Designing a nanobody against an archaeal TATA-box-binding protein

The target is an archaeal TATA-box-binding protein, which recognizes promoter DNA at the start of transcription. The sequence used may cover just one domain.

Target sequence: MKRINFRIENIVASANLGMELDLYTLGKKLANVEYEPEQFPGAILKLRNPRASLLLFKNGKIICTGCRTEKEVRKAINQAVAILRKAQKK

The binder is a nanobody of 113 residues, and both chains are numbered sequentially as shown.

Starting design: DVQLQASGGGSVQAGGSLRLSCVASQNIRYPLMMGWYRQVPGSQRERVALIAIDYIGYAGSVEGRFTISRDNAKNSIYLQMNNLKPEDSAVYYCRAYQWDSYWGQGTQVTVSS

Co-folded model of the target and the binder:
Amino acid sequence: MKRINFRIENIVASANLGMELDLYTLGKKLANVEYEPEQFPGAILKLRNPRASLLLFKNGKIICTGCRTEKEVRKAINQAVAILRKAQKK
Amino acid sequence: DVQLQASGGGSVQAGGSLRLSCVASQNIRYPLMMGWYRQVPGSQRERVALIAIDYIGYAGSVEGRFTISRDNAKNSIYLQMNNLKPEDSAVYYCRAYQWDSYWGQGTQVTVSS
Repeated sequence: MKRINFRIENIVASANLGMELDLYTLGKKLANVEYEPEQFPGAILKLRNPRASLLLFKNGKIICTGCRTEKEVRKAINQAVAILRKAQKK
Repeated sequence: DVQLQASGGGSVQAGGSLRLSCVASQNIRYPLMMGWYRQVPGSQRERVALIAIDYIGYAGSVEGRFTISRDNAKNSIYLQMNNLKPEDSAVYYCRAYQWDSYWGQGTQVTVSS
């Protein structure tokens, strides 16, 4: 039987950041965060390197999509944590 | 290019049921979020139901009557609409959100009293 080649087209991952997120403040402070609670009760953070979209909830749950490797997922989540922690100081 | 195909609309009497379907094209696989929105002429498009991993949410006006579901194998979402009311009459649009937002062309639902 021939070996089957495959390619990962998208990885969807979830994580808990262990902190509450102030989605209103994040949407105001960060140009790459979209928060429109009448359209969706979470916020969307867009990253470029790696290219990923993250759904953010007030309770600190996030959903990351758009990455094609586990390494990219780790990079995207780590970037998100750094961005969100910095924006929520003060 | 049509990225999302919505279908299943039609005319029904109040109290009736309809099931909407939305098939996403192959280049939109496992989006961050999908959902249904509706619009009557002269009004803004309003959220009806959203689905993401570990999340389902409804507008208060449809909760208990409408059910959103997903079939990842068919790259599709559905909206089961029960106990329809005349105020549910609208064009229903499906939406997929990944990096960009994609909209379907809409399907008309008309509920007569």

The target's site is a set of strands bearing hydrophobic Ile44, Leu55, Phe57 and Ile63, along with polar Ser53 and Thr65. Neighboring loops supply Asn10, Val12, Gln39, Phe40 and Pro41, while Glu34, Lys46, Arg51 and Lys61 add charge. All structures and outcomes here come from computation rather than measurement. Each round edits the baseline, the best design so far, and is compared with it.

Round 1 makes M33F in CDR1, which is predicted to be advantageous. Like the methionine before it, Phe33 rests against the target's Phe40, although the binder's Trp99 loses touch with the target's Leu47. A rigid aromatic ring may fit this hydrophobic surface better than a flexible chain. M33F joins the baseline.

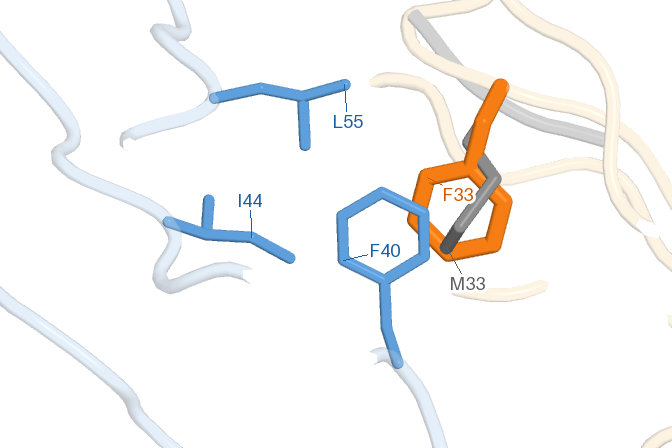
M33F near the target's Phe40, Ile44 and Leu55, with the old side chain gray, the new one orange and target residues blue. Throughout, dashed lines are the polar contacts of just the one model drawn; some don't hold up in repeat predictions, and the text doesn't count them.

Round 2 tries L50F in CDR2, and the design ranks lower. Leu50 also leans on the target's Phe40, but the variant cannot be placed on the target with confidence. There may be too little room for a ring, and the edit is dropped.

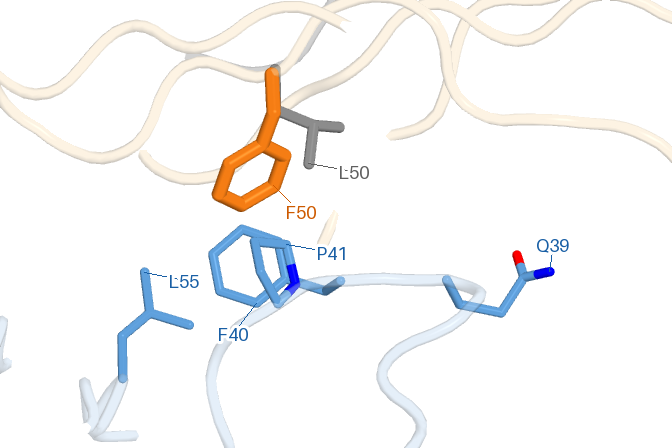
L50F laid onto the earlier design's pose, near the target's Gln39, Phe40 and Pro41.

In round 3, W99F in CDR3 is predicted to be tolerated, with no clear gain. Trp99 lies against the target's Lys46 and Arg51. The smaller ring keeps Arg51 and the backbone hydrogen bond to Lys46, but trades packing on Lys46 for Ala52, Ser53 and Gly66. The exchange seems even, and tryptophan stays.

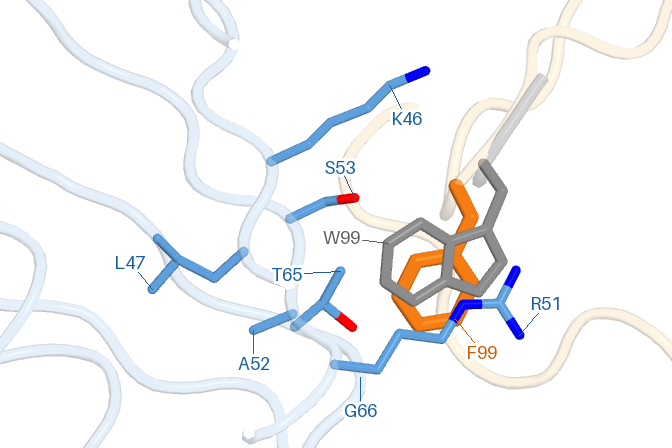
W99F with the target's Lys46, Arg51, Ala52, Ser53 and Gly66.

Round 4 introduces Q98R in CDR3 and leaves the ranking about the same. Either residue makes a backbone hydrogen bond to the target's Ser53, and the added charge finds no partner. The baseline keeps glutamine.

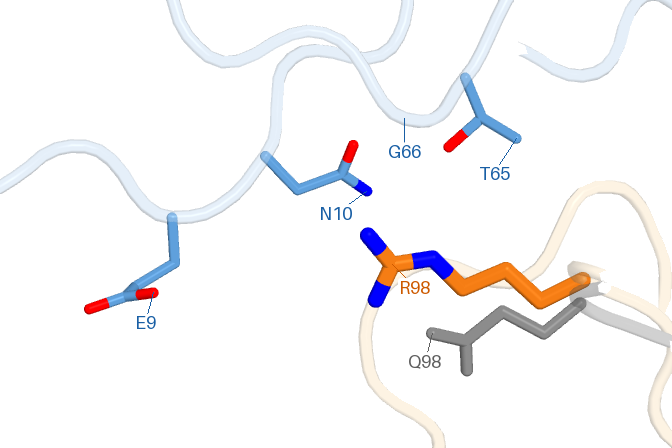
Q98R near the target's Glu9, Asn10, Thr65 and Gly66.

Y30D, the CDR1 edit of round 5, is predicted to be neutral. Tyr30 makes a backbone hydrogen bond to the target's Asn10, whereas Asp30 touches Val12 instead. The aromatic ring appears dispensable, but the edit is not adopted.

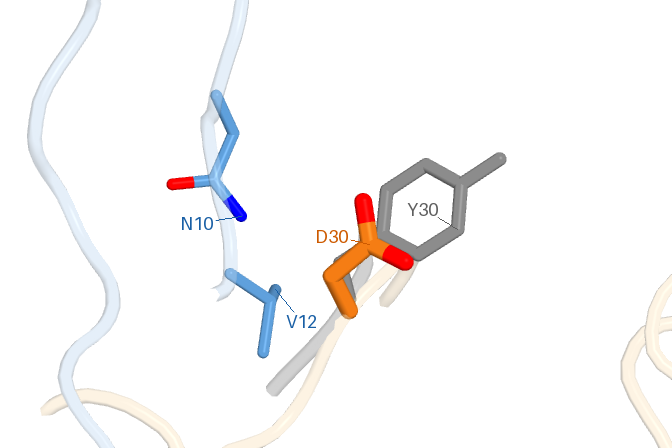
Y30D beside the target's Asn10 and Val12.

Round 6 combines Y30D and W99F, and the pair ranks level with the baseline. Asp30 now has backbone hydrogen bonds to the target's Asn10 and Thr65 and touches Val12, while Phe99 sits as in round 3. Additional contacts need not make a better design, and neither edit is kept.

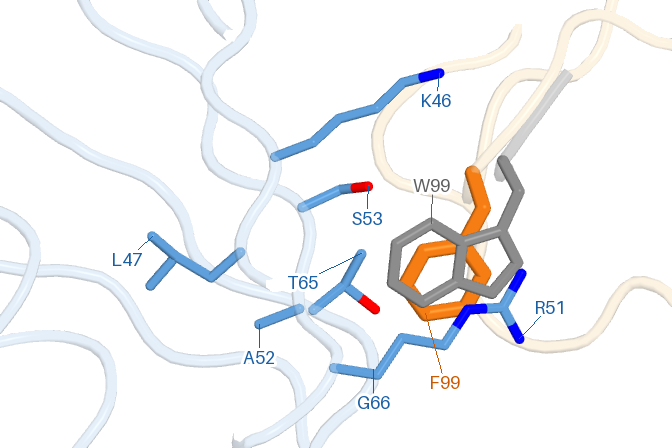
W99F in the paired variant, with the target's Lys46, Arg51, Ala52 and Ser53.

Round 7 places A52Y in CDR2, with little change in predicted binding. Ala52 of the binder only grazes the target's Leu55 and Ile63, whereas tyrosine reaches Phe40, Leu55 and Phe57. However, the binder's Tyr55 loses its own hold on Phe40 and Phe57, so one ring seems to replace another. Alanine remains.

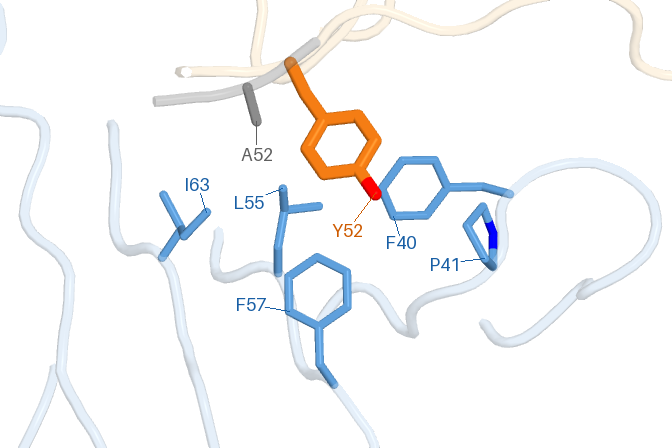
A52Y among the target's Phe40, Leu55, Phe57 and Ile63.

With L50N in round 8, the design is predicted to bind much more tightly. Asparagine touches the target's Phe40 just as leucine does, so the contacts do not explain the gain. Together with round 2, the result suggests that a compact, polar side chain suits this spot better than a bulky one. L50N enters the baseline.

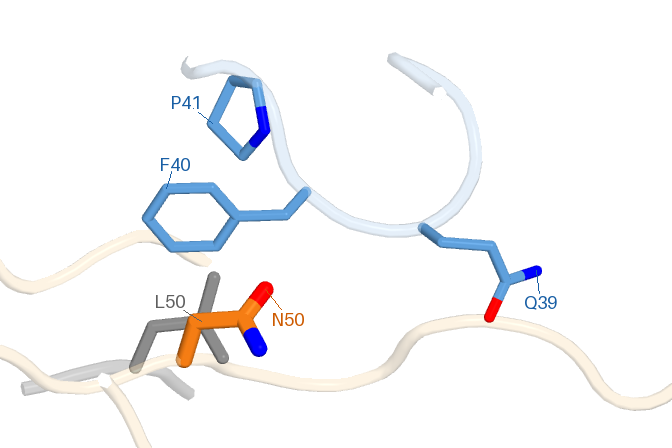
L50N beside the target's Gln39, Phe40 and Pro41.

Round 9 returns to W99F, which now ranks lower. Phe99 again gives up packing on the target's Lys46 while reaching Ala52 and Ser53. The binder's Tyr97 also loses contact with Lys46 and, this time, its hydrogen bond to the target's Glu34. That further loss may explain why a previously tolerated edit now has a cost. Trp99 is retained.

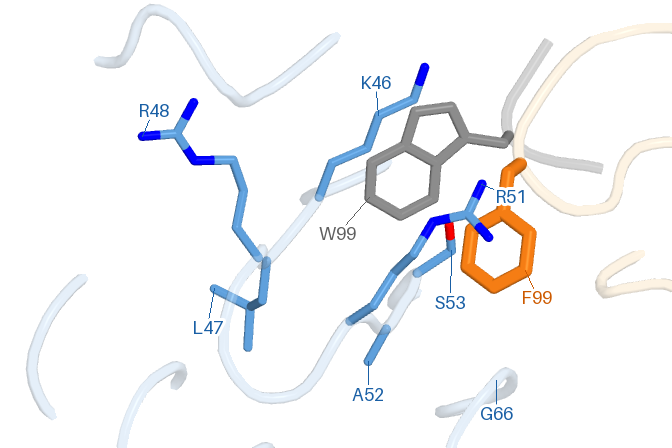
W99F near the target's Lys46, Arg51, Ala52 and Ser53.

Round 10 retests Y30D, and the ranking barely moves. Tyr30 now lies against the target's Asn10, and aspartate preserves that contact while adding a hydrogen bond. The position again looks permissive, and the baseline is unchanged.

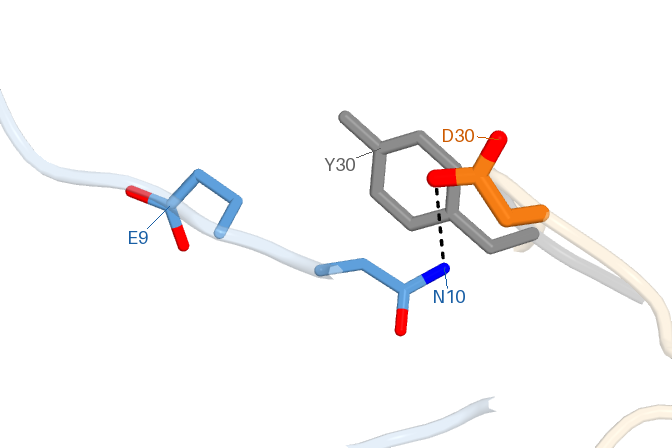
Y30D with the target's Glu9 and Asn10.

In round 11, Q98R is predicted to be damaging. Gln98 has no consistent contact in this baseline, while Arg98 makes a backbone hydrogen bond to the target's Ser53. The contacts do not account for the decline, and the edit is discarded.

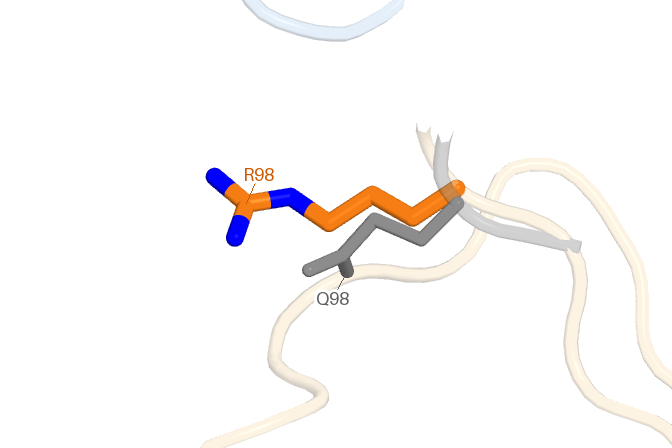
Q98R, with no target residue close enough to be drawn.

Round 12 pairs the reversion N50L with Y97R in CDR3, and the design ranks about the same. Position 50 still touches the target's Phe40. Tyr97 hydrogen bonds to the target's Glu34 and Lys46 and packs against Ile44 and Lys46. Arginine keeps Ile44 and forms a salt bridge with Glu34, but brings positive charge close to Lys46. It may offset the loss of Asn50, although this pairing cannot separate the effects. Neither edit is carried forward.

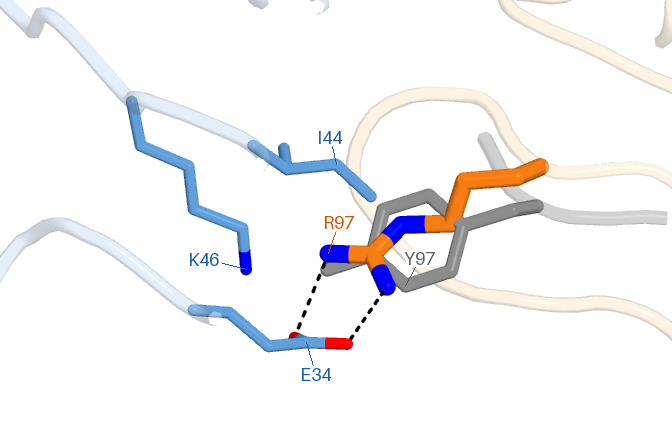
Y97R among the target's Glu34, Ile44 and Lys46.

Round 13 makes L32F in CDR1, giving what is expected to be a much weaker binder. Leu32 nestles against the target's Ile44, Ser53, Leu54, Leu55 and Thr65. Phenylalanine keeps only Ser53 and Thr65, and the binder's Tyr97 loses its bond to the target's Glu34. Hydrophobicity alone seems insufficient without the right shape, so leucine stays.

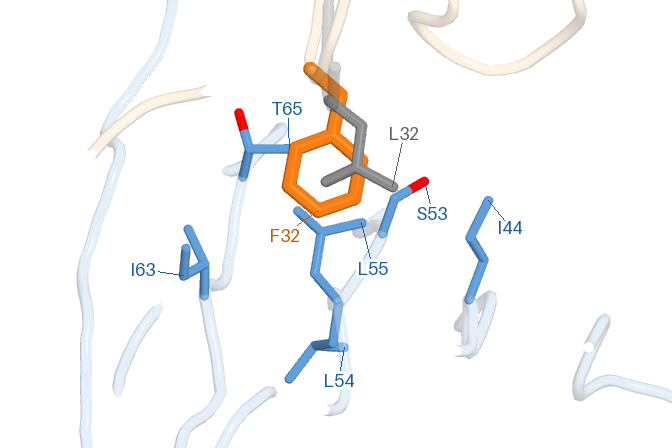
L32F against the target's Ile44, Ser53, Leu54, Leu55 and Thr65.

L32Y, in round 14, ranks far lower. Tyrosine merely brushes the target's Asn10 and Thr65, giving up the packing that leucine provides. The long ring probably cannot settle into the same space, and the edit is set aside.

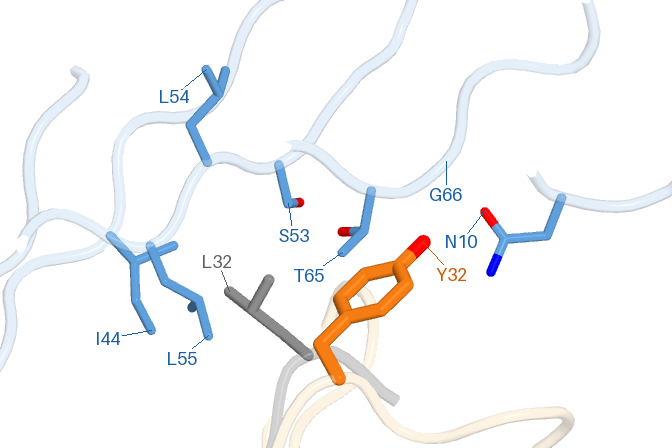
L32Y near the target's Asn10, Ile44, Leu55 and Thr65.

Round 15 tries L32R, which is predicted to bind far more weakly. Arginine touches the target's Ser53 and hydrogen bonds to Thr65, but loses Ile44, Leu54 and Leu55. As in the previous two rounds, the binder's Asp54 gains a salt bridge with the target's Lys61 without rescuing the design. All three replacements are larger than leucine and lose the same hydrophobic partners, which points to a close steric fit. Leu32 remains.

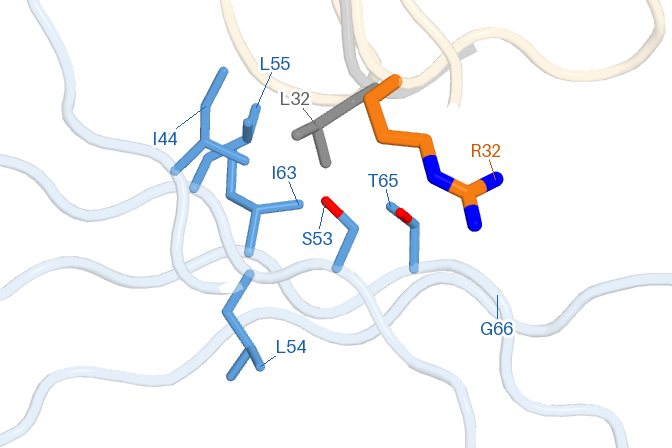
L32R with the target's Ile44, Ser53, Leu55 and Thr65.

Round 16 brings I53V and G57D together in CDR2, and the design ranks higher. The smaller Val53 keeps isoleucine's contact with the target's Val12. Asp57 reaches the target's Pro41, where glycine has no steady contact, and the binder's Asp54 gains the salt bridge to the target's Lys61. Neither edit is tested alone, so the credit belongs to the pair, and both are kept.

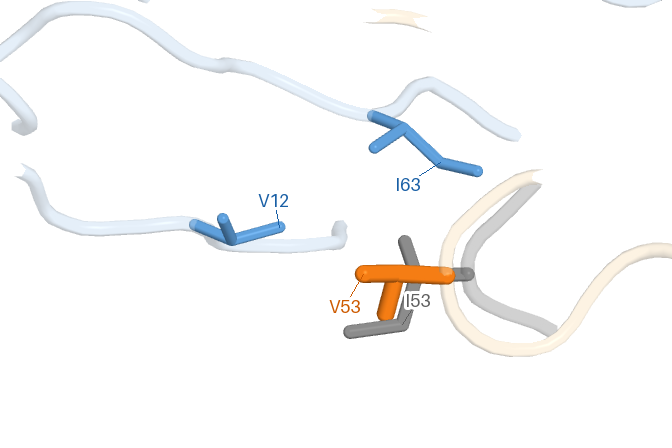
I53V in the paired variant, beside the target's Val12 and Ile63.

The best design overall carries M33F, L50N, I53V and G57D. It is predicted to bind much more tightly than the starting design, with moderate confidence in the modelled interface.

Final design: DVQLQASGGGSVQAGGSLRLSCVASQNIRYPLFMGWYRQVPGSQRERVANIAVDYIDYAGSVEGRFTISRDNAKNSIYLQMNNLKPEDSAVYYCRAYQWDSYWGQGTQVTVSS

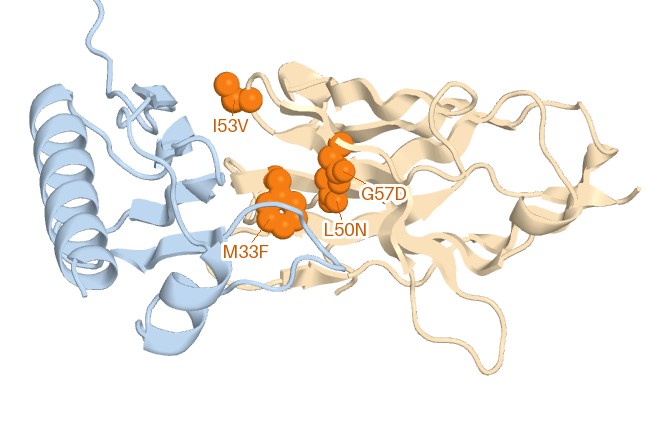
The whole final complex, with the target pale blue, the binder pale orange and side chains that differ from the start shown as orange spheres.

For this target, the predictions favor a closely fitted hydrophobic center, with the binder's Leu32 on the strands and Phe33 against the target's Phe40, Ile44 and Leu55. In CDR2 they favor compact, polar Asn50 beside the target's Phe40, and Val53 with Asp57 as a pair. The binder's Tyr55 already covers the target's Phe40, Pro41 and Phe57, so another ring at position 52 adds no clear benefit.

Around this center, the best model places the binder's Tyr97 and Trp99 against the target's Lys46, with Tyr97 also bonding to Glu34. The binder's acidic Asp54 and Asp100 meet the target's Lys61 and Lys46, and framework Tyr37 and Arg45 hydrogen bond to the target's Gln39, though these four binder positions are not varied. Position 30 accepts tyrosine or aspartate. The predictions argue most strongly against larger side chains at position 32. They also disfavor phenylalanine at 50 and, once Asn50 is present, arginine at 98 or phenylalanine at 99.